# Fitting an antibody to a charged site on a lytic transglycosylase domain

This site on a lytic transglycosylase domain-containing protein poses a problem of mixed chemistry. Arginines and aspartates lie among tyrosines, prolines and small nonpolar side chains, so an antibody Fv must cover hydrophobic surface without burying charges that have no partner. All structures and binding changes here are computed, and none is measured in the lab.

Target sequence: MVVAASAQSRVPERLTYAMVRAESAGDPTALSRTGAMGLMQLMPQTARAYRVDDPYDPWQNLVGGTRYLHDLLARYHGNVTLAVAAYNAGPRAVDRYRGIPPFTETRAYVSRVLRDLGS

Starting Fv: VH: QVQLPESGPRLVKPSETLSLTCSVSGESIGRRILQWTWIRQHPGKGLEWIGNIFYRGVTEYSPSLKTRLTISIDTSKNQFYLRLNSATAADTAVYYCARDGSSSRKGSQFDFAMHVWGQGTTVTVSS VL: DIVMTQSPLSLPVTPGEPASISCRSSQSVQLIAGKNLLDWYLQKPGQSPQLLIYLASNRASGVPDRFSGSGSGTYFTLKISRVEAEDVGVYYCMQTLDAPYTFGQGTKVEIK

Predicted complex (target, then binder):
Amino acid sequence: MVVAASAQSRVPERLTYAMVRAESAGDPTALSRTGAMGLMQLMPQTARAYRVDDPYDPWQNLVGGTRYLHDLLARYHGNVTLAVAAYNAGPRAVDRYRGIPPFTETRAYVSRVLRDLGS
Amino acid sequence: QVQLPESGPRLVKPSETLSLTCSVSGESIGRRILQWTWIRQHPGKGLEWIGNIFYRGVTEYSPSLKTRLTISIDTSKNQFYLRLNSATAADTAVYYCARDGSSSRKGSQFDFAMHVWGQGTTVTVSS
Amino acid sequence: DIVMTQSPLSLPVTPGEPASISCRSSQSVQLIAGKNLLDWYLQKPGQSPQLLIYLASNRASGVPDRFSGSGSGTYFTLKISRVEAEDVGVYYCMQTLDAPYTFGQGTKVEIK
């Protein structure tokens, strides 16, 4: 599923795998206390924007999440670090701080994804 | 067809708890992708979002109501509930429940947002 | 809180003529380019609200094509190409980007 969704959305599959591991540890039923759902931890507004009807469905979640990731990569001109930061903190925060926001969670998230991607 | 009738007392005394039930028919409230929403409309005024609940009980509340507000769900009864403690005259309104999410069960996407609304129930808070 | 401001608040119309309602937000309701979390509802007299437009420009199922939505960021427009008598009621825009989710104050459309 990850390979197919990544290909369809035109994102690197290794990046998608790293993000799935960081977001949900591969649990398609994951639900955070703030409402993030499924494999790529889609927030309700993200699911709405990408027309994800069932964010706990592994395929729908991966397609929605990889499409969002693609659009973030496009916004940040292929800069993986900024796209990953924006996936966690939102693009407005990345734009406001002109880089990785000074949030402990976001910095740890970016580090985890980039380490996984590099290995 | 999905229907969302609201029910509960029409008259609530000040300082008491305003309690409403939304009964869901035509689909299971246990669908994980849907948010169940309460909206109210004060007399002669516009619409106000009160809060949402997910299938697993994760909630979002309007900050102005948060300290008095509880939204809950009972999947065995296919119902969700609004409880607003310490009612005042300012809580007099028509209360709507709504489903936030796709109108499609499977395969097709249609609408996002609150496509299905209840008929509304009027609650008056007065002596 | 994102404040939604509609204009006009009252819109008398003649059937067959076009109508236009604007909605301005105090902050961008855009998640990312092309994805604006802005919906339009119509509340006909004595009825519950009904969805017209979602994500700024998508017509809900069953909504006539005389209704169209446009805009991005902080400024949005609902247009009715030819108003019909059944289109009377109060129109609301709503943002769903950031809680608390907020409505505009409403635009009352009525036959003059």

Antibody residues are labeled HC (heavy chain) or LC (light chain) and numbered sequentially along each chain. Unlabeled residues belong to the target. Each round mutates the running best, initially the starting Fv, and is compared with it.

## Round 1: HC I33Y

HC I33, in CDR-H1, packs against the loop residues D53, D54 and P55. Tyrosine here is computed to be unfavorable. The variant has no reliable placement on the target, but the ring may be too bulky for this spot.

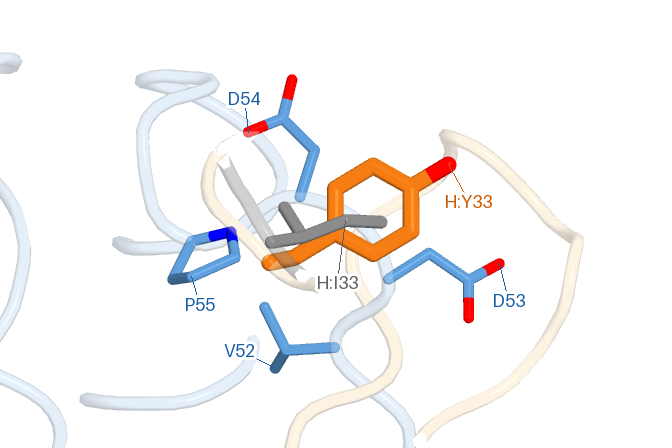
HC I33Y overlaid on the earlier pose, with the old side chain gray, the new one orange, and target residues V52, D53, D54 and P55 blue. In every panel, a dashed line is a polar contact in that particular model; some don't hold up in repeat predictions, and the text doesn't count them.

## Round 2: LC K35D

LC K35, in CDR-L1, hydrogen-bonds to the A49 backbone and lies against A49 and Y50, close to the like charge of R67. Reversing its charge is computed to be strongly unfavorable, and the binding mode becomes uncertain. Aspartate could in principle complement R67, but it probably sacrifices lysine's reach and hydrogen-bond donor.

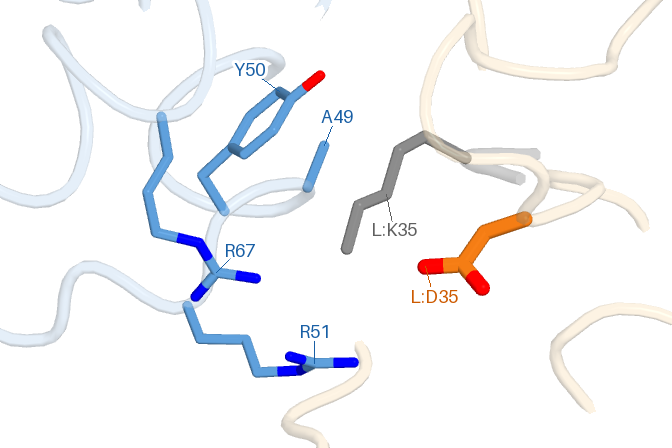
LC K35D near A49, Y50, R51 and R67.

## Round 3: LC L55I

LC L55, in CDR-L2, rests on R48 and A49. Its isomer isoleucine is computed to be unfavorable and yields no dependable pose. Since the size is unchanged, branching closer to the backbone may spoil the fit against this helix.

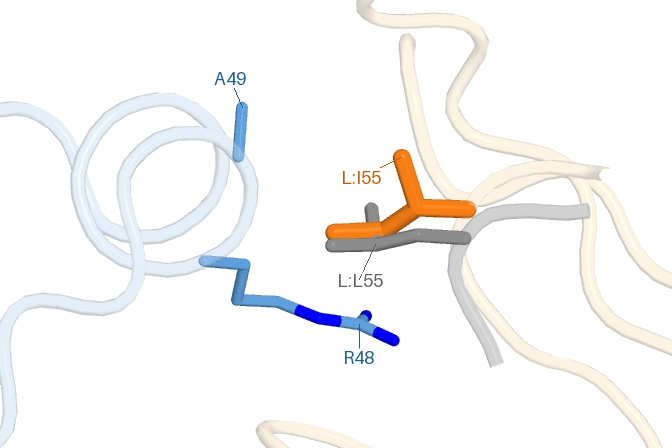
LC L55I beside R48 and A49.

## Round 4: HC S102G and LC S28I/L31F

HC S102 hydrogen-bonds to D53, LC S28 grazes R92, and LC L31 packs against T46 and Y68. Together the mutations are computed to be unfavorable. The new contacts are uncertain, and either the lost hydroxyl or the added bulk could be responsible.

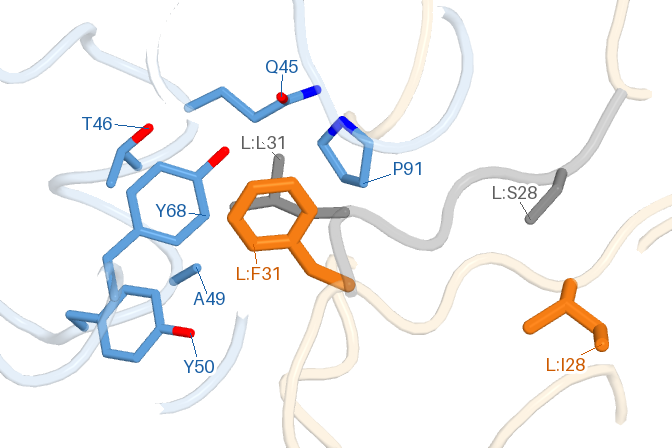
LC L31F and LC S28I with Q45, T46, A49, Y50, Y68 and P91.

## Round 5: HC R56F and LC K35E/D98N

HC R56 leans on target L31, LC K35 binds the A49 backbone, and LC D98 forms a salt bridge with R92. This combination is computed to be strongly unfavorable, with no trustworthy pose. An acid at LC 35 again accompanies a large setback, although neutralizing the partner of R92 may contribute.

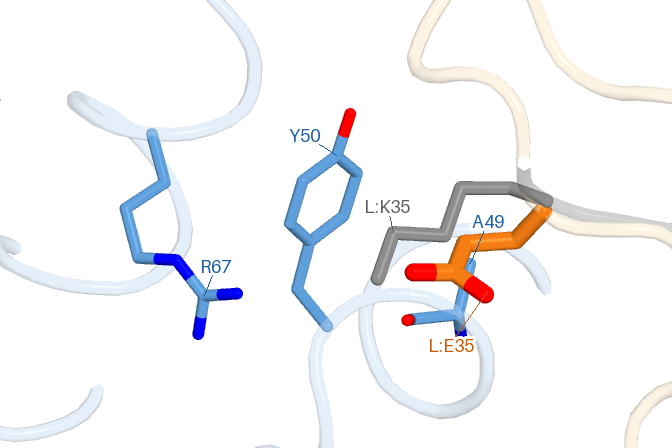
LC K35E overlaid on the earlier pose near A49, Y50 and R67.

## Round 6: HC F54Y/D100E and LC L55F

HC F54 covers G35, M37 and P44, HC D100 pairs with R48, and LC L55 meets R48 and A49. Enlarging all three is computed to be unfavorable. Crowding is plausible, but the complex is too uncertain to show where.

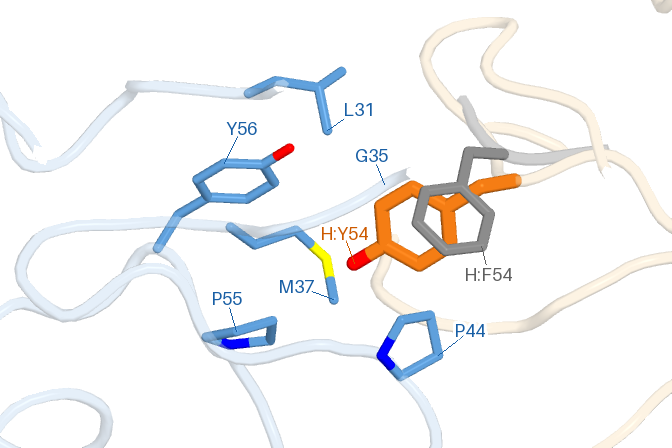
HC F54Y among target residues L31, G35, M37, P44, P55 and Y56.

## Round 7: HC R56W/F112W and LC T96Y

HC R56 touches target L31, and HC F112 lies against R48, R51 and V52. LC T96 hydrogen-bonds to R48 through its backbone. The three large aromatics are computed to be unfavorable and leave the docking unresolved. They may need more room than the interface offers.

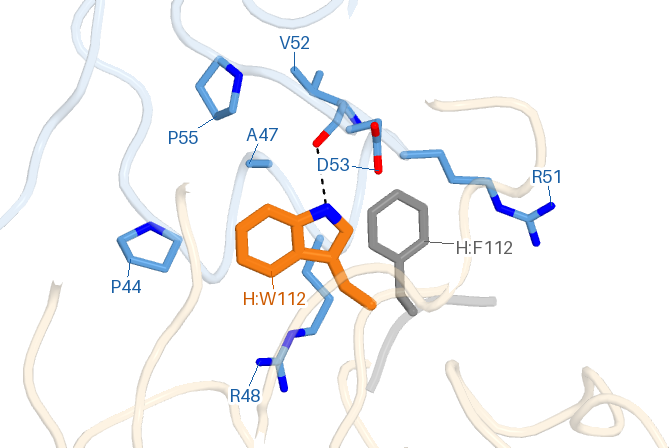
HC F112W with P44, R48, R51, V52, D53 and P55.

## Round 8: LC K35T/Y54R/L55R

LC K35 contacts A49 and Y50, the framework residue LC Y54 brushes R51, and LC L55 contacts R48 and A49. The set is computed to be unfavorable, and no clear pose emerges. The new arginines may repel R48 and R51, while threonine lacks lysine's reach.

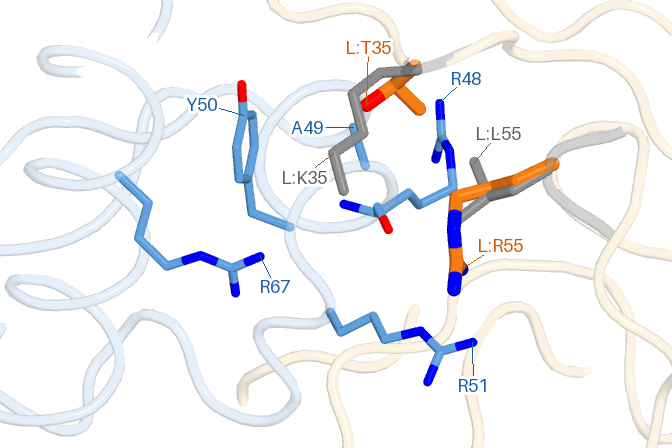
LC K35T and LC L55R overlaid on the earlier pose near R48, A49, Y50, R51 and R67.

## Round 9: LC Q27S/L37S/N58Y

LC Q27 just reaches R92, LC L37 packs against Q45, and LC N58 hydrogen-bonds to R51. Replacing them is computed to be unfavorable. The variant's contacts cannot be trusted, but it may lose both leucine's packing and the bond to R51.

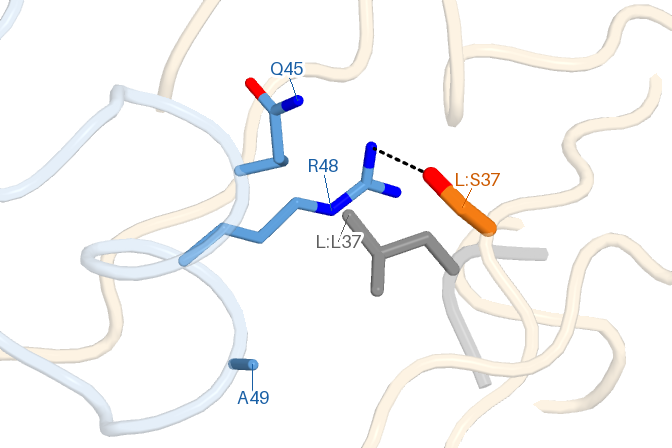
LC L37S near Q45, R48 and A49.

## Round 10: HC R32F/R56N/Q109E

HC R32 lies against Y56 and HC R56 against target L31, while HC Q109 skims R51 and D53. These mutations are computed to be unfavorable, with no settled binding mode. Making the binder more negative near the aspartate-rich loop is one possible cost.

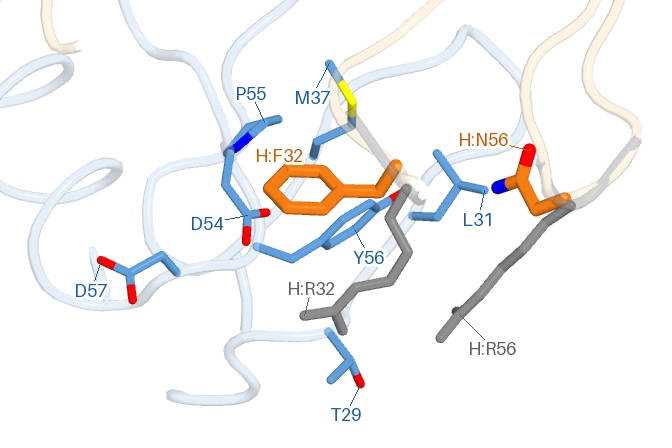
HC R32F and HC R56N overlaid on the earlier pose near target residues T29, L31, D54, P55, Y56 and D57.

## Round 11: LC L55V

Valine shortens the side chain that rests on R48 and A49. It is computed to be unfavorable and gives no reliable pose. Like isoleucine, it branches next to the backbone, suggesting that leucine's particular shape matters here.

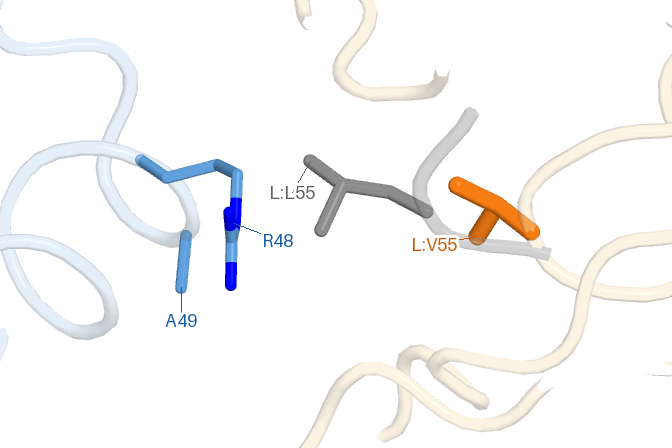
LC L55V next to R48 and A49.

## Round 12: HC I33M and LC S28K/T96D

HC I33 contacts D53 through P55, LC S28 sits at the edge of R92, and the LC T96 backbone bonds to R48. The trio is computed to be unfavorable, and its placement is uncertain. Methionine may be too long, or lysine may repel R92.

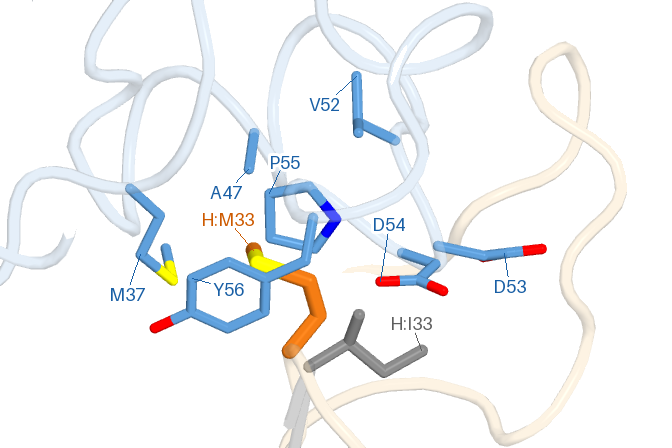
HC I33M overlaid on the earlier pose near V52, D53, D54, P55 and Y56.

## Round 13: HC F54V and LC I32V/L55Y

HC F54 covers G35, M37 and P44, LC I32 meets D71, L72 and R75, and LC L55 packs against R48 and A49. The combination is computed to be unfavorable, so the starting Fv remains the running best. No credible pose explains this, though losing LC L55 was costly on its own in earlier rounds.

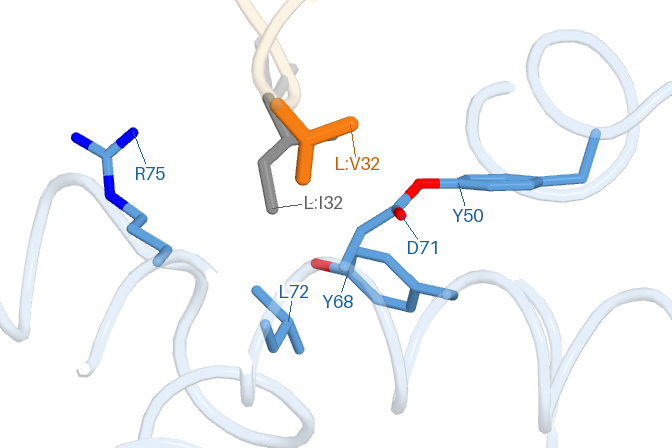
LC I32V with Y50, Y68, D71, L72 and R75.

## Round 14: LC I32V/N58D/A99Y

LC I32 meets D71, L72 and R75, and LC N58 hydrogen-bonds to R51. LC A99, in CDR-L3, has no persistent target contact. These mutations are computed to be strongly favorable, and all three enter the running best.

LC V32 now packs against Y68 and D71, LC D58 forms a salt bridge with R51, and LC Y99 brushes P44. LC Q27 gains a hydrogen bond to R92, as does the LC L97 backbone to Q45. Meanwhile, LC L55 loses A49, and LC T96 loses its bond to R48.

Turning a neutral hydrogen bond into a charge pair is an appealing explanation, but no mutation is tested alone. LC I32V also appeared in round 13, so it does not ensure a gain.

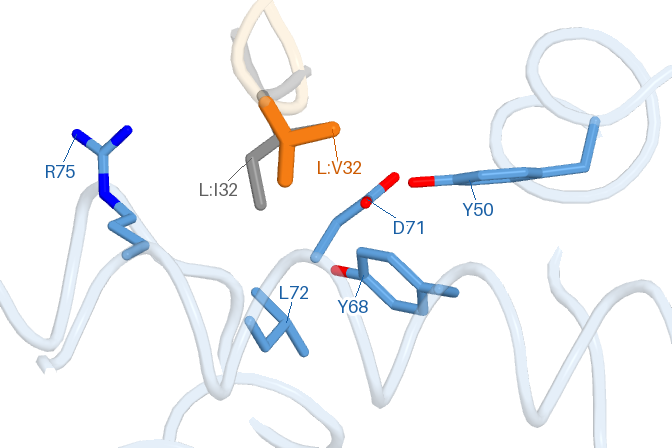
LC I32V with Y50, Y68, D71, L72 and R75.

## Round 15: HC I33V

In the running best, HC I33 packs against D54 and P55. Trimming it to valine is computed to be favorable, and the mutation is kept.

HC V33 makes no persistent target contact, while LC Y101 gains packing against R48. The contacts do not readily explain the gain. A smaller side chain may let the loop settle, which would fit the earlier results with tyrosine and methionine.

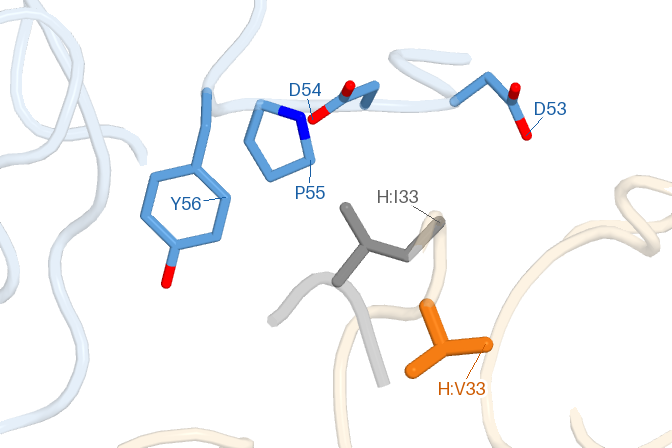
HC I33V beside D53, D54, P55 and Y56.

## Round 16: HC F54N/F110S and LC D98E

HC F54 now covers target L31, G35, M37 and P44. HC F110, in CDR-H3, packs against D53, and LC D98 pairs with R92. The set is computed to be favorable and is carried forward.

HC N54 only grazes target L31, HC S110 hydrogen-bonds to D53, and LC E98 keeps the salt bridge. New packing joins HC V33 to P55, HC S102 to D53 and LC L37 to A49. HC V58 loses R33, and LC Y101 loses its packing and hydrogen bond with R48.

A hydroxyl probably suits D53 better than a phenyl ring does, although the individual effects cannot be separated. The packing of HC F54 appears dispensable in this setting.

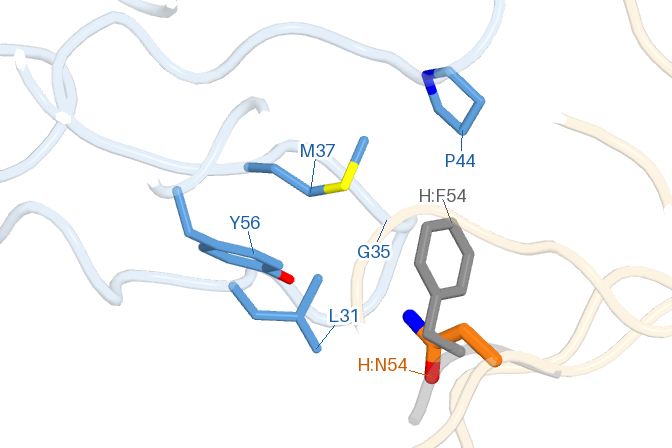
HC F54N with target residues L31, G35, M37, P44 and Y56.

## The overall best design

The best design carries HC I33V/F54N/F110S and LC I32V/N58D/D98E/A99Y. Its interface is modelled with confidence, and it is computed to be far more favorable than the start.

Final Fv: VH: QVQLPESGPRLVKPSETLSLTCSVSGESIGRRVLQWTWIRQHPGKGLEWIGNINYRGVTEYSPSLKTRLTISIDTSKNQFYLRLNSATAADTAVYYCARDGSSSRKGSQSDFAMHVWGQGTTVTVSS VL: DIVMTQSPLSLPVTPGEPASISCRSSQSVQLVAGKNLLDWYLQKPGQSPQLLIYLASDRASGVPDRFSGSGSGTYFTLKISRVEAEDVGVYYCMQTLEYPYTFGQGTKVEIK

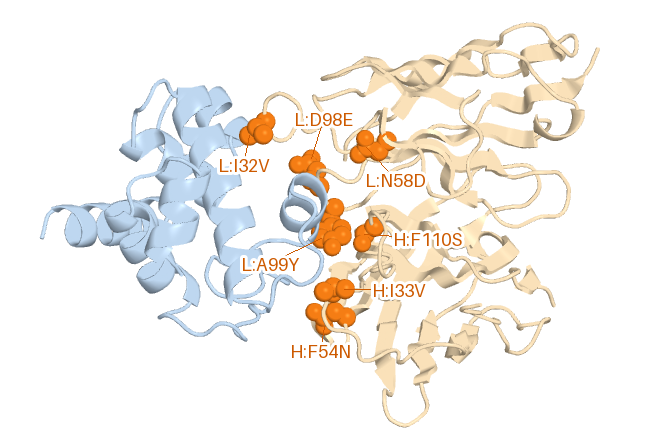
The final complex, with the target pale blue, the binder pale orange and the mutated side chains as orange spheres.

## What this target wants

The predictions favor acidic partners for the target's arginines: HC D100 for R48, LC D58 for R51 and LC E98 for R92. They place hydroxyls from HC S102 and HC S110 against D53. Hydrogen bonds from LC Q27 to R92, LC Y54 to R51 and LC Y101 to Q45 extend this polar network.

For packing, the favored design has HC F112 against R48, R51, V52 and D53, LC L31 and LC V32 against Y68, and a compact valine at HC 33 beside D54 and P55. Single mutations support keeping leucine at LC 55 and lysine at LC 35, despite the lysine's proximity to R67.

The predictions most clearly disfavor an acid at LC 35, isoleucine or valine at LC 55, and tyrosine at HC 33. Extra bulk in existing contacts and new positive charges near the target's arginines also look risky, though that evidence comes mostly from combined mutations.